User: Here is the target, an alkylated DNA repair protein from Bacteroidota: MADLFESYPRQILSHDGEAVYYGAIFEIAEARSLFDALHAQTPWKHDEVVMFGKKIVTKRKMAWYADNGLAYTYASSRKEALPWTPLLLKIREQVARLSGHTYNSCLLNLYHNGGEAMGWHADNEKELQKGGAIASLSLGARRKFAFKHRKDASRVDVWLDNGSLLVMKGALQEHWLHRLPPTQKVGEPRINLTFRTIKPL

And the starting nanobody: QVQLQESGGGLVQAGGSLRLSCAASAASVRFTLMGWYRQAPGKERAAAAAAEENGTTIAADSVKGRFTISRDNAKNTVYLQMNSLKPEDTAVYYCAALFEGWFMTMYWGQGTQVTVSS

Here is the predicted structure of the unmutated complex.
Amino acid sequence: MADLFESYPRQILSHDGEAVYYGAIFEIAEARSLFDALHAQTPWKHDEVVMFGKKIVTKRKMAWYADNGLAYTYASSRKEALPWTPLLLKIREQVARLSGHTYNSCLLNLYHNGGEAMGWHADNEKELQKGGAIASLSLGARRKFAFKHRKDASRVDVWLDNGSLLVMKGALQEHWLHRLPPTQKVGEPRINLTFRTIKPL
Amino acid sequence: QVQLQESGGGLVQAGGSLRLSCAASAASVRFTLMGWYRQAPGKERAAAAAAEENGTTIAADSVKGRFTISRDNAKNTVYLQMNSLKPEDTAVYYCAALFEGWFMTMYWGQGTQVTVSS
């Protein structure tokens, strides 16, 4: 449940980077409509790899969209980006306008329930444009998102509500790890749209 | 940015033992699976042994009972204890680790030579 007295946008980290939580940027009905459209039209696939004779498959599903010419070597394996849809371009335009940043890629993740999660990590791959922001739009089920500072005891939690935007920027990825913790309390699906700026090759 | 560094290779007589270690440079992240591949002269790289984050182990039939894998999650380090070594265990041993970020990503070490003399 969101704090009744919160004002947005709100900086949620005290140091070593910026995480700006905008709260809901879509009305409830519009967020539901976006969820339904993206859920239906997105060609969702599990990510998979074969390692040690074992096929390892994610429980969550994903789809990756990017500008032409950017998608061929992302993340150590060859991943083909899908061409933007009119719906995703509209969303990207609004996210770019609100955040003051530009994005040339979007990774969609479908978490079917709270048991599907993302472990501690940072988004600091070489392919990302230096100085770029990372915008996370959440649709569907409300989930906790957690930050942990790499060197001190600082921890920050934020609840990512339906239709909400979180923008991560500055030195955040150098100093913080973040994750989407698993929970048995959520049975409904969540779609996350992560907008990023990938360097051209 | 993950780099894997192997150590512990060398020359050993048949019947002897070696302990390989592999440390990941990004100690603050966790790997779903860490383990060892090996490539014998003139052969394709093949899986030898792996350990999951929860301690579950996987080993190829050719090394079961002789090789024991373990990992230290706090140090992001995986160890391969190789006992009862045979000349056919001669190979370059490569550390490999699976990270589940935005995409699943497999990182590789540069390899360490193990030579077993008869």

Where do they meet?

Reply: Binder CDR3 lies across target strands bearing Val49, Met51 and Ile56, reaching Arg60 and a patch around Met62, Trp64, Tyr74 and Leu107. The binder's framework meets target Phe52, and the target's Met118–Glu127 loop borders the site. All structures and binding effects here are computed, not measured.

Numbering is sequential along each chain, not an antibody scheme. Each variant modifies the baseline, the best design so far, and only an improvement replaces it.

User: Is L33T/W102V/F103L/T105V beneficial, detrimental or neutral?

Reply: Strongly detrimental, by prediction. In the baseline, CDR1 Leu33 touches target Met51 and Phe52, while CDR3 Trp102 and Phe103 flank target Leu107. Shrinking all three may remove too much hydrophobic surface, but the variant cannot be placed reliably, so its contacts are unknown.

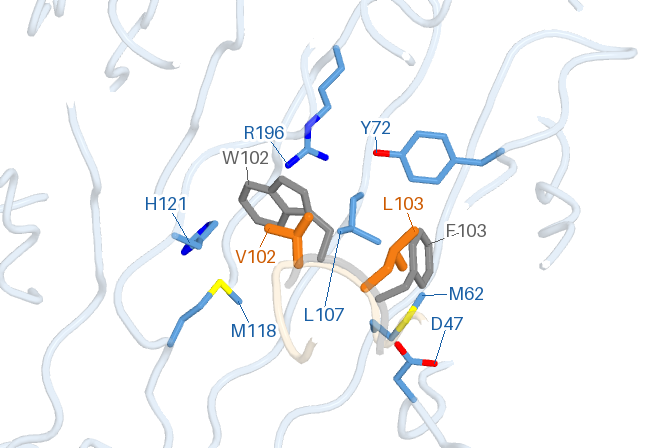
W102V and F103L near target Met62, Leu107 and Arg196, with old side chains gray, new ones orange and target residues blue. Here and below, any dashes link polar atoms that lie close in one sampled model; a bond that most other predictions lack is treated as absent in the text.

User: Is M104L, in CDR3, expected to increase affinity?

Reply: Yes, an increase is expected, making this the baseline. Leucine keeps methionine's backbone hydrogen bond to target Asp47 and its packing against Val49, Ile56 and Thr58. The unchanged contacts don't explain the gain, though a less flexible hydrophobic side chain may cost less to immobilize.

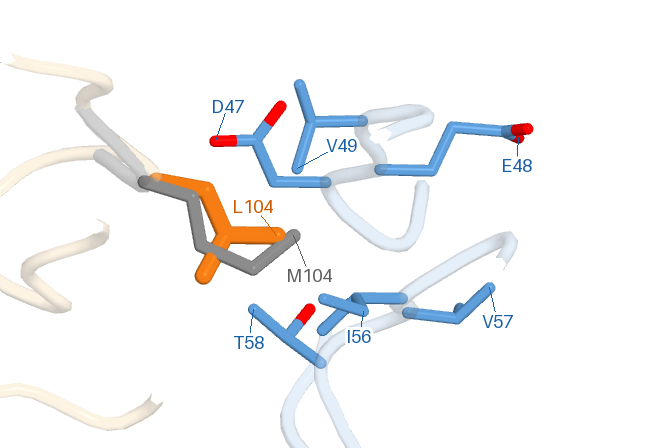
M104L beside target Asp47, Val49, Ile56 and Thr58.

User: Which binds more strongly, R30D/A50R/A97P/W102Y or the baseline?

Reply: The baseline, by a wide predicted margin. CDR2 Arg50 brings positive charge near target Lys54, and Tyr102 lacks tryptophan's contacts with target Trp64 and Tyr74. The binder shifts, and its Leu33 and Tyr37 stop packing against target Phe52. Repulsion may contribute, but no replacement is isolated.

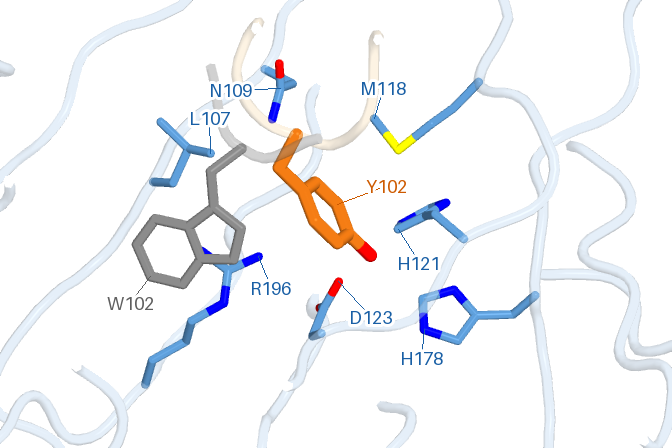
W102Y near target Leu107, Met118, His121 and Asp123.

User: Which way does L33V/A96E/F103Y/L104Q shift affinity?

Reply: Sharply downward, in the prediction. Gln104 adds hydrogen bonds to the target backbone but gives up packing on Glu48 and Ile56. Tyr103 loses target Trp64 and Tyr74, and CDR3 Glu96 puts charge against target Met51. Polar groups probably suit these largely nonpolar surfaces poorly.

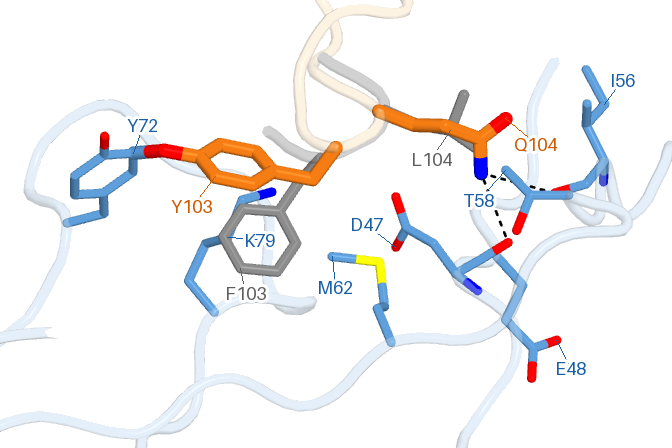
F103Y and L104Q among target Asp47, Ile56, Thr58 and Met62.

User: How would you label V29I/W102G/F103W/M106S?

Reply: Neutral, as modelled, so the baseline stays. Gly102 sheds tryptophan's packing but retains a backbone hydrogen bond to target Arg60, while Trp103 keeps all of phenylalanine's partners. Bulk at binder position 102 may be dispensable, unless the other replacements compensate.

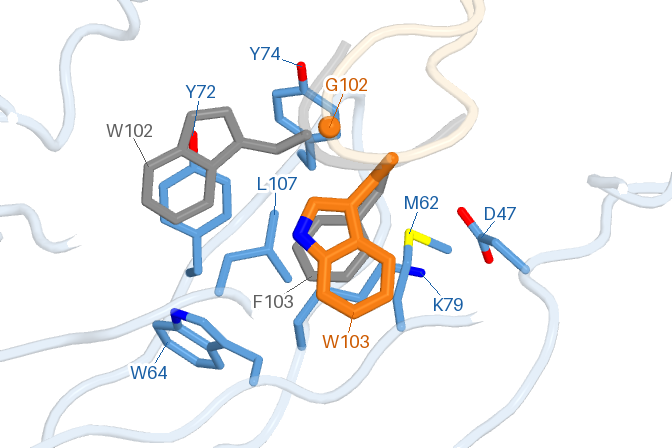
F103W and W102G near target Met62, Trp64, Tyr74 and Leu107.

User: Should V29I/R30D/F99N/T105R raise affinity?

Reply: Yes, a rise is predicted, and all four carry forward. In CDR1, Ile29 adds contact with target His121, and Asp30 hydrogen-bonds to the backbone of target Trp120, which arginine only grazed. CDR3 Arg105 trades target Tyr74 for a salt bridge with Glu125. These polar links plausibly outweigh Asn99 mostly losing target His121.

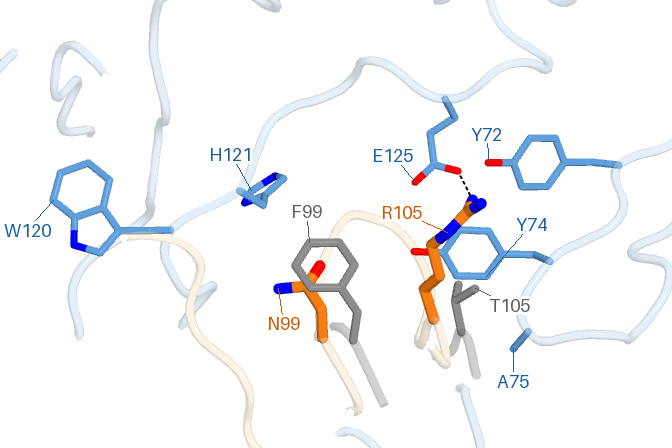
T105R and F99N near target Tyr74, Trp120, His121 and Glu125.

User: How does S28Y/L98M/G101S rank against the baseline?

Reply: The baseline is predicted to bind more strongly. CDR1 Tyr28 gains packing on target Arg150 and Leu177, and CDR3 Ser101 reaches target His121, but Met98 loses leucine's contact with target Val49. That loss may matter, although the replacements cannot be separated.

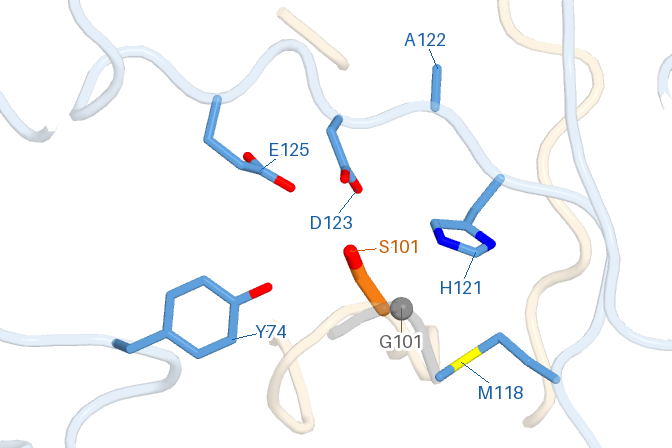
G101S near target Met118, His121 and Glu125.

User: In which direction does M34V/I58T/L104A move affinity?

Reply: Steeply down, by prediction. Binder positions 34 and 58 have only glancing contacts before and after. Ala104 keeps the backbone bond to target Asp47 but no longer packs against it, Glu48, Val49 or Thr58. Losing leucine's bulk is the likeliest cause.

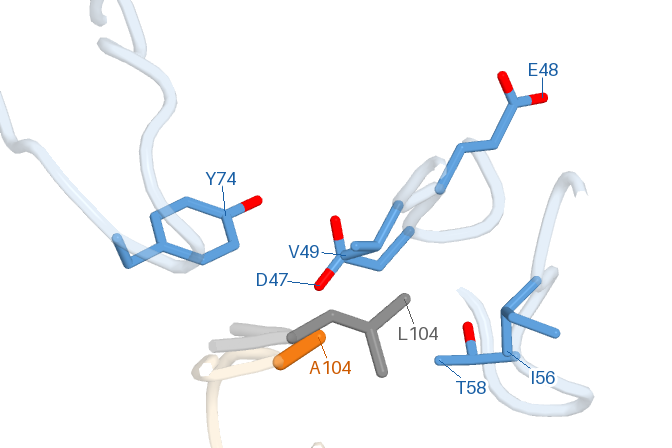
L104A beside target Asp47, Glu48, Val49 and Thr58.

User: What label fits S28G/G101S/M106S?

Reply: Beneficial, as predicted, and it becomes the baseline. Ser101 keeps glycine's backbone bond to target Arg60, touches His121 and now hydrogen-bonds to Glu125. Gly28 stays peripheral, and CDR3 Ser106 retains target Met51 while losing Val49. The new bond may help, but G101S also appears in a weaker variant, so its neighbors in the design seem to matter.

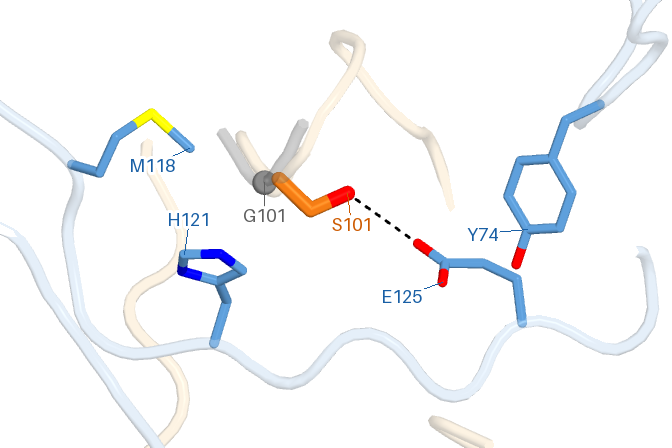
G101S beside target His121 and Glu125.

User: Is an affinity increase expected from S101K/F103L/S106T?

Reply: No, a decrease is expected. Lys101 forms a salt bridge with target Glu125, and Thr106 still touches target Met51. Leu103, however, loses the ring's contacts with target Met62, Trp64 and Tyr72. The added charge pair apparently cannot offset a less well filled patch.

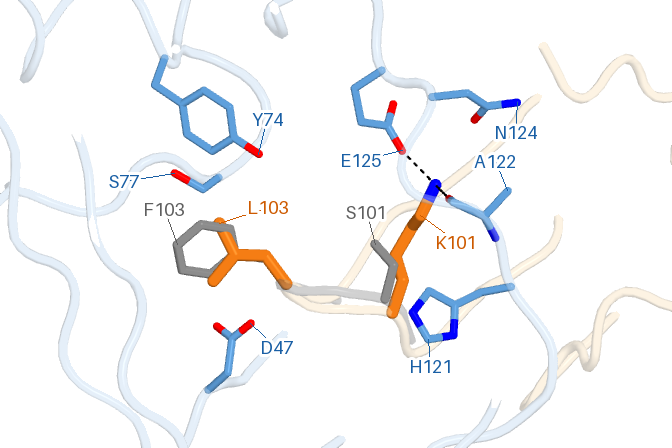
F103L and S101K near target Tyr74, His121 and Glu125.

User: Which is stronger, L33M/E53I/N99L/W102A or the baseline?

Reply: The variant appears stronger in the prediction and becomes the baseline. Leu99 restores packing on target His121. Ala102 gives up tryptophan's contacts, including target Glu125 and Arg196, but makes a backbone bond to Arg60. Met33 keeps target Phe52 and Ile56, and CDR2 position 53 still has no stable partner. Credit is uncertain, but bulk at 102 again seems unnecessary.

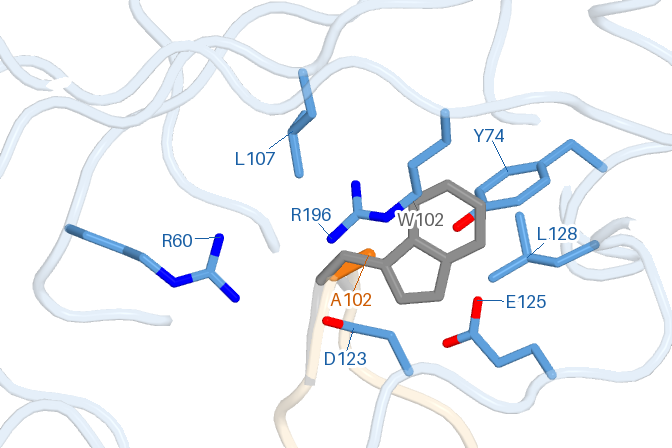
W102A near target Arg60, Glu125 and Arg196.

User: Where does A96S/A97G/E100R send affinity?

Reply: Downward; predicted affinity drops. CDR3 Glu100 forms a salt bridge with target Arg60, whereas Arg100 sets like charges together. Binder residues 101 and 102 also lose their backbone bonds to that arginine. Contacts at 96 and 97 are unchanged, so charge reversal is the likeliest explanation.

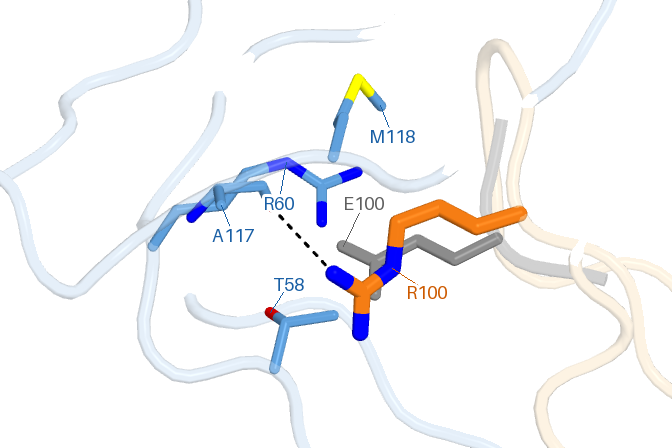
E100R near target Thr58, Arg60 and Met118.

User: Is T56D helpful, harmful or neutral?

Reply: Neutral, by prediction, so it is not kept. Neither threonine nor aspartate at this CDR2 position makes lasting contact with the target, leaving the new charge without a partner.

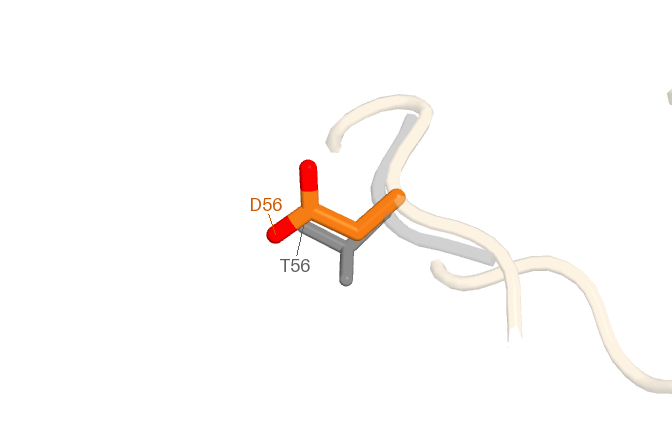
T56D, with no target residue near enough to draw.

User: Is E52D expected to strengthen binding?

Reply: No change is expected, and the baseline stays. CDR2 Glu52 forms a salt bridge with target Lys54 that the shorter aspartate loses. That pair may contribute little, as is common where water competes for the charges.

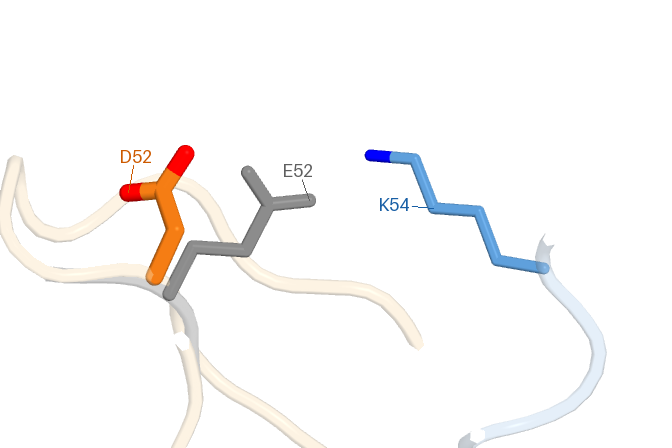
E52D and target Lys54.

User: How does S106E rank against the baseline?

Reply: They look equivalent in the prediction, so serine stays. Glutamate keeps target Met51 and adds Val49 and Ala75, but forms no salt bridge. Extra contact may bring little when a charged side chain meets nonpolar neighbors.

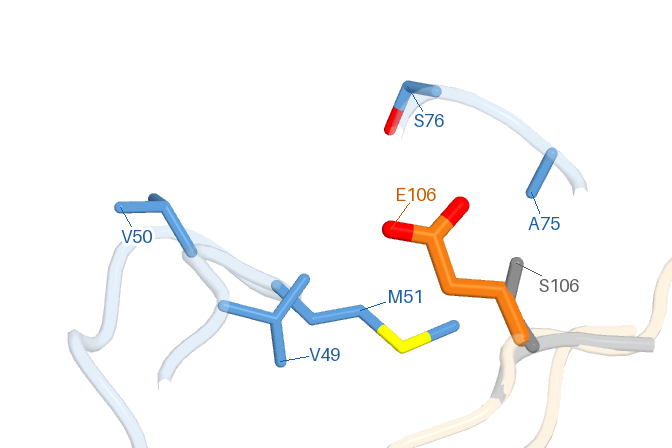
S106E near target Val49, Met51 and Ala75.

User: Which way does G28F/D30S/S101T/F103S move affinity?

Reply: Down, according to the prediction. Ser103 only brushes the target patch that phenylalanine covers, and Thr101 loses the hydrogen bond to target Glu125. Ser30 preserves the bonds to target Trp120, while Phe28 stays peripheral. The missing ring is a plausible main cause.

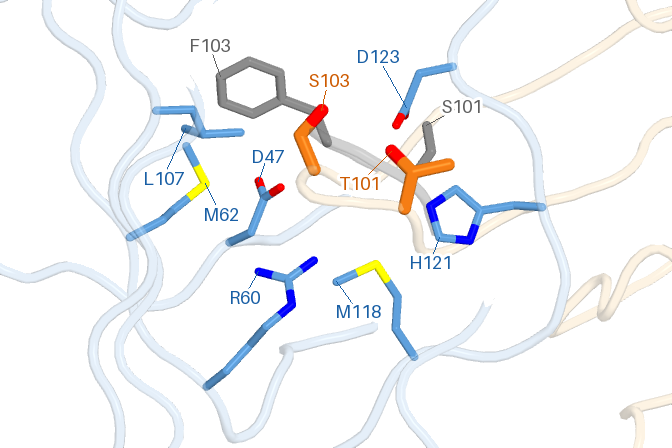
F103S and S101T near target Met62, Leu107 and His121.

User: Which label suits I29G/I58F/F103L/L104I?

Reply: Strongly detrimental, as modelled. Gly29 loses packing on target Leu177, and neighboring Asp30 loses a hydrogen bond to target Trp120. Leu103 gives up target Trp64 and Lys79, Phe58 moves from target Lys54 to Phe52, and Ile104 keeps leucine's partners. A looser CDR1 and the smaller residue at 103 may both contribute.

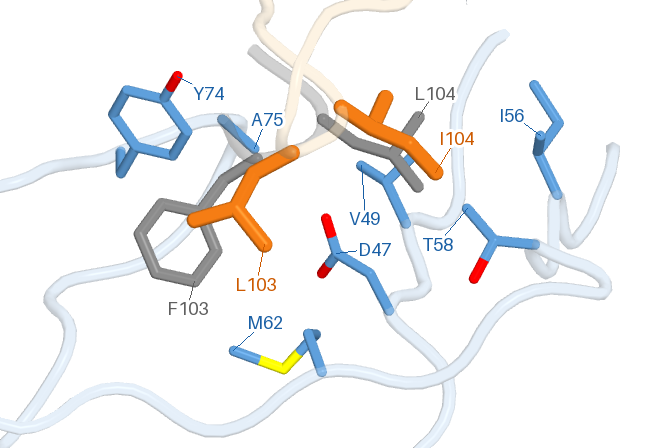
L104I and F103L near target Val49, Ile56, Met62 and Tyr74.

User: Should S101A/A102P/F103W/R105I increase affinity?

Reply: No change is expected, so the baseline stays. Pro102 adds packing on target Leu107, Asn109 and Met118, and Trp103 adds target Tyr72. Ala101 loses its bonds to target Arg60 and Glu125, and Ile105 trades a salt bridge with target Glu127 for contact with Tyr74. Gains and losses may cancel.

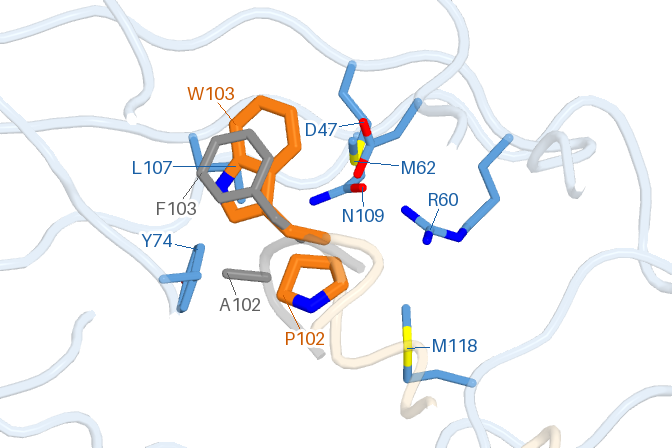
F103W and A102P near target Arg60, Tyr74, Leu107 and Met118.

User: Which design is best overall?

Reply: The one reached with L33M/E53I/N99L/W102A, which has a confidently modelled interface and is predicted to bind far better than the start: QVQLQESGGGLVQAGGSLRLSCAASAAGIDFTMMGWYRQAPGKERAAAAAAEINGTTIAADSVKGRFTISRDNAKNTVYLQMNSLKPEDTAVYYCAALLESAFLRSYWGQGTQVTVSS

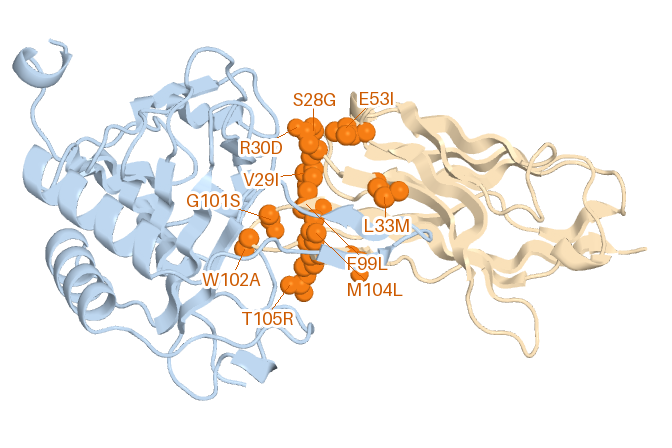
The final complex, with the target pale blue, the binder pale orange and side chains that differ from the start as orange spheres.

User: What does this target want from a binder?

Reply: The predictions favor a hydrophobic CDR3 core: phenylalanine or perhaps tryptophan at 103 against target Met62, Trp64 and Leu107, and leucines at 104 and 98 against target Val49 and Ile56. Binder Met33 and Tyr37 cover target Phe52. Only M104L is an isolated gain; the other preferences are inferred from combined replacements or retained contacts.

Around that core, they favor Glu100 facing target Arg60, with backbone bonds to that arginine from 101 and 102, where small side chains suffice. Binder Asp30, Ser101 and Arg105 supply polar links to the target's Trp120–Glu127 stretch, with Ile29 and Leu99 packing nearby. Binder positions 52, 56 and 106 tolerate the replacements tried.

The predictions argue against leucine, serine or tyrosine at 103, alanine or glutamine at 104, and positive charge facing target Arg60 or Lys54.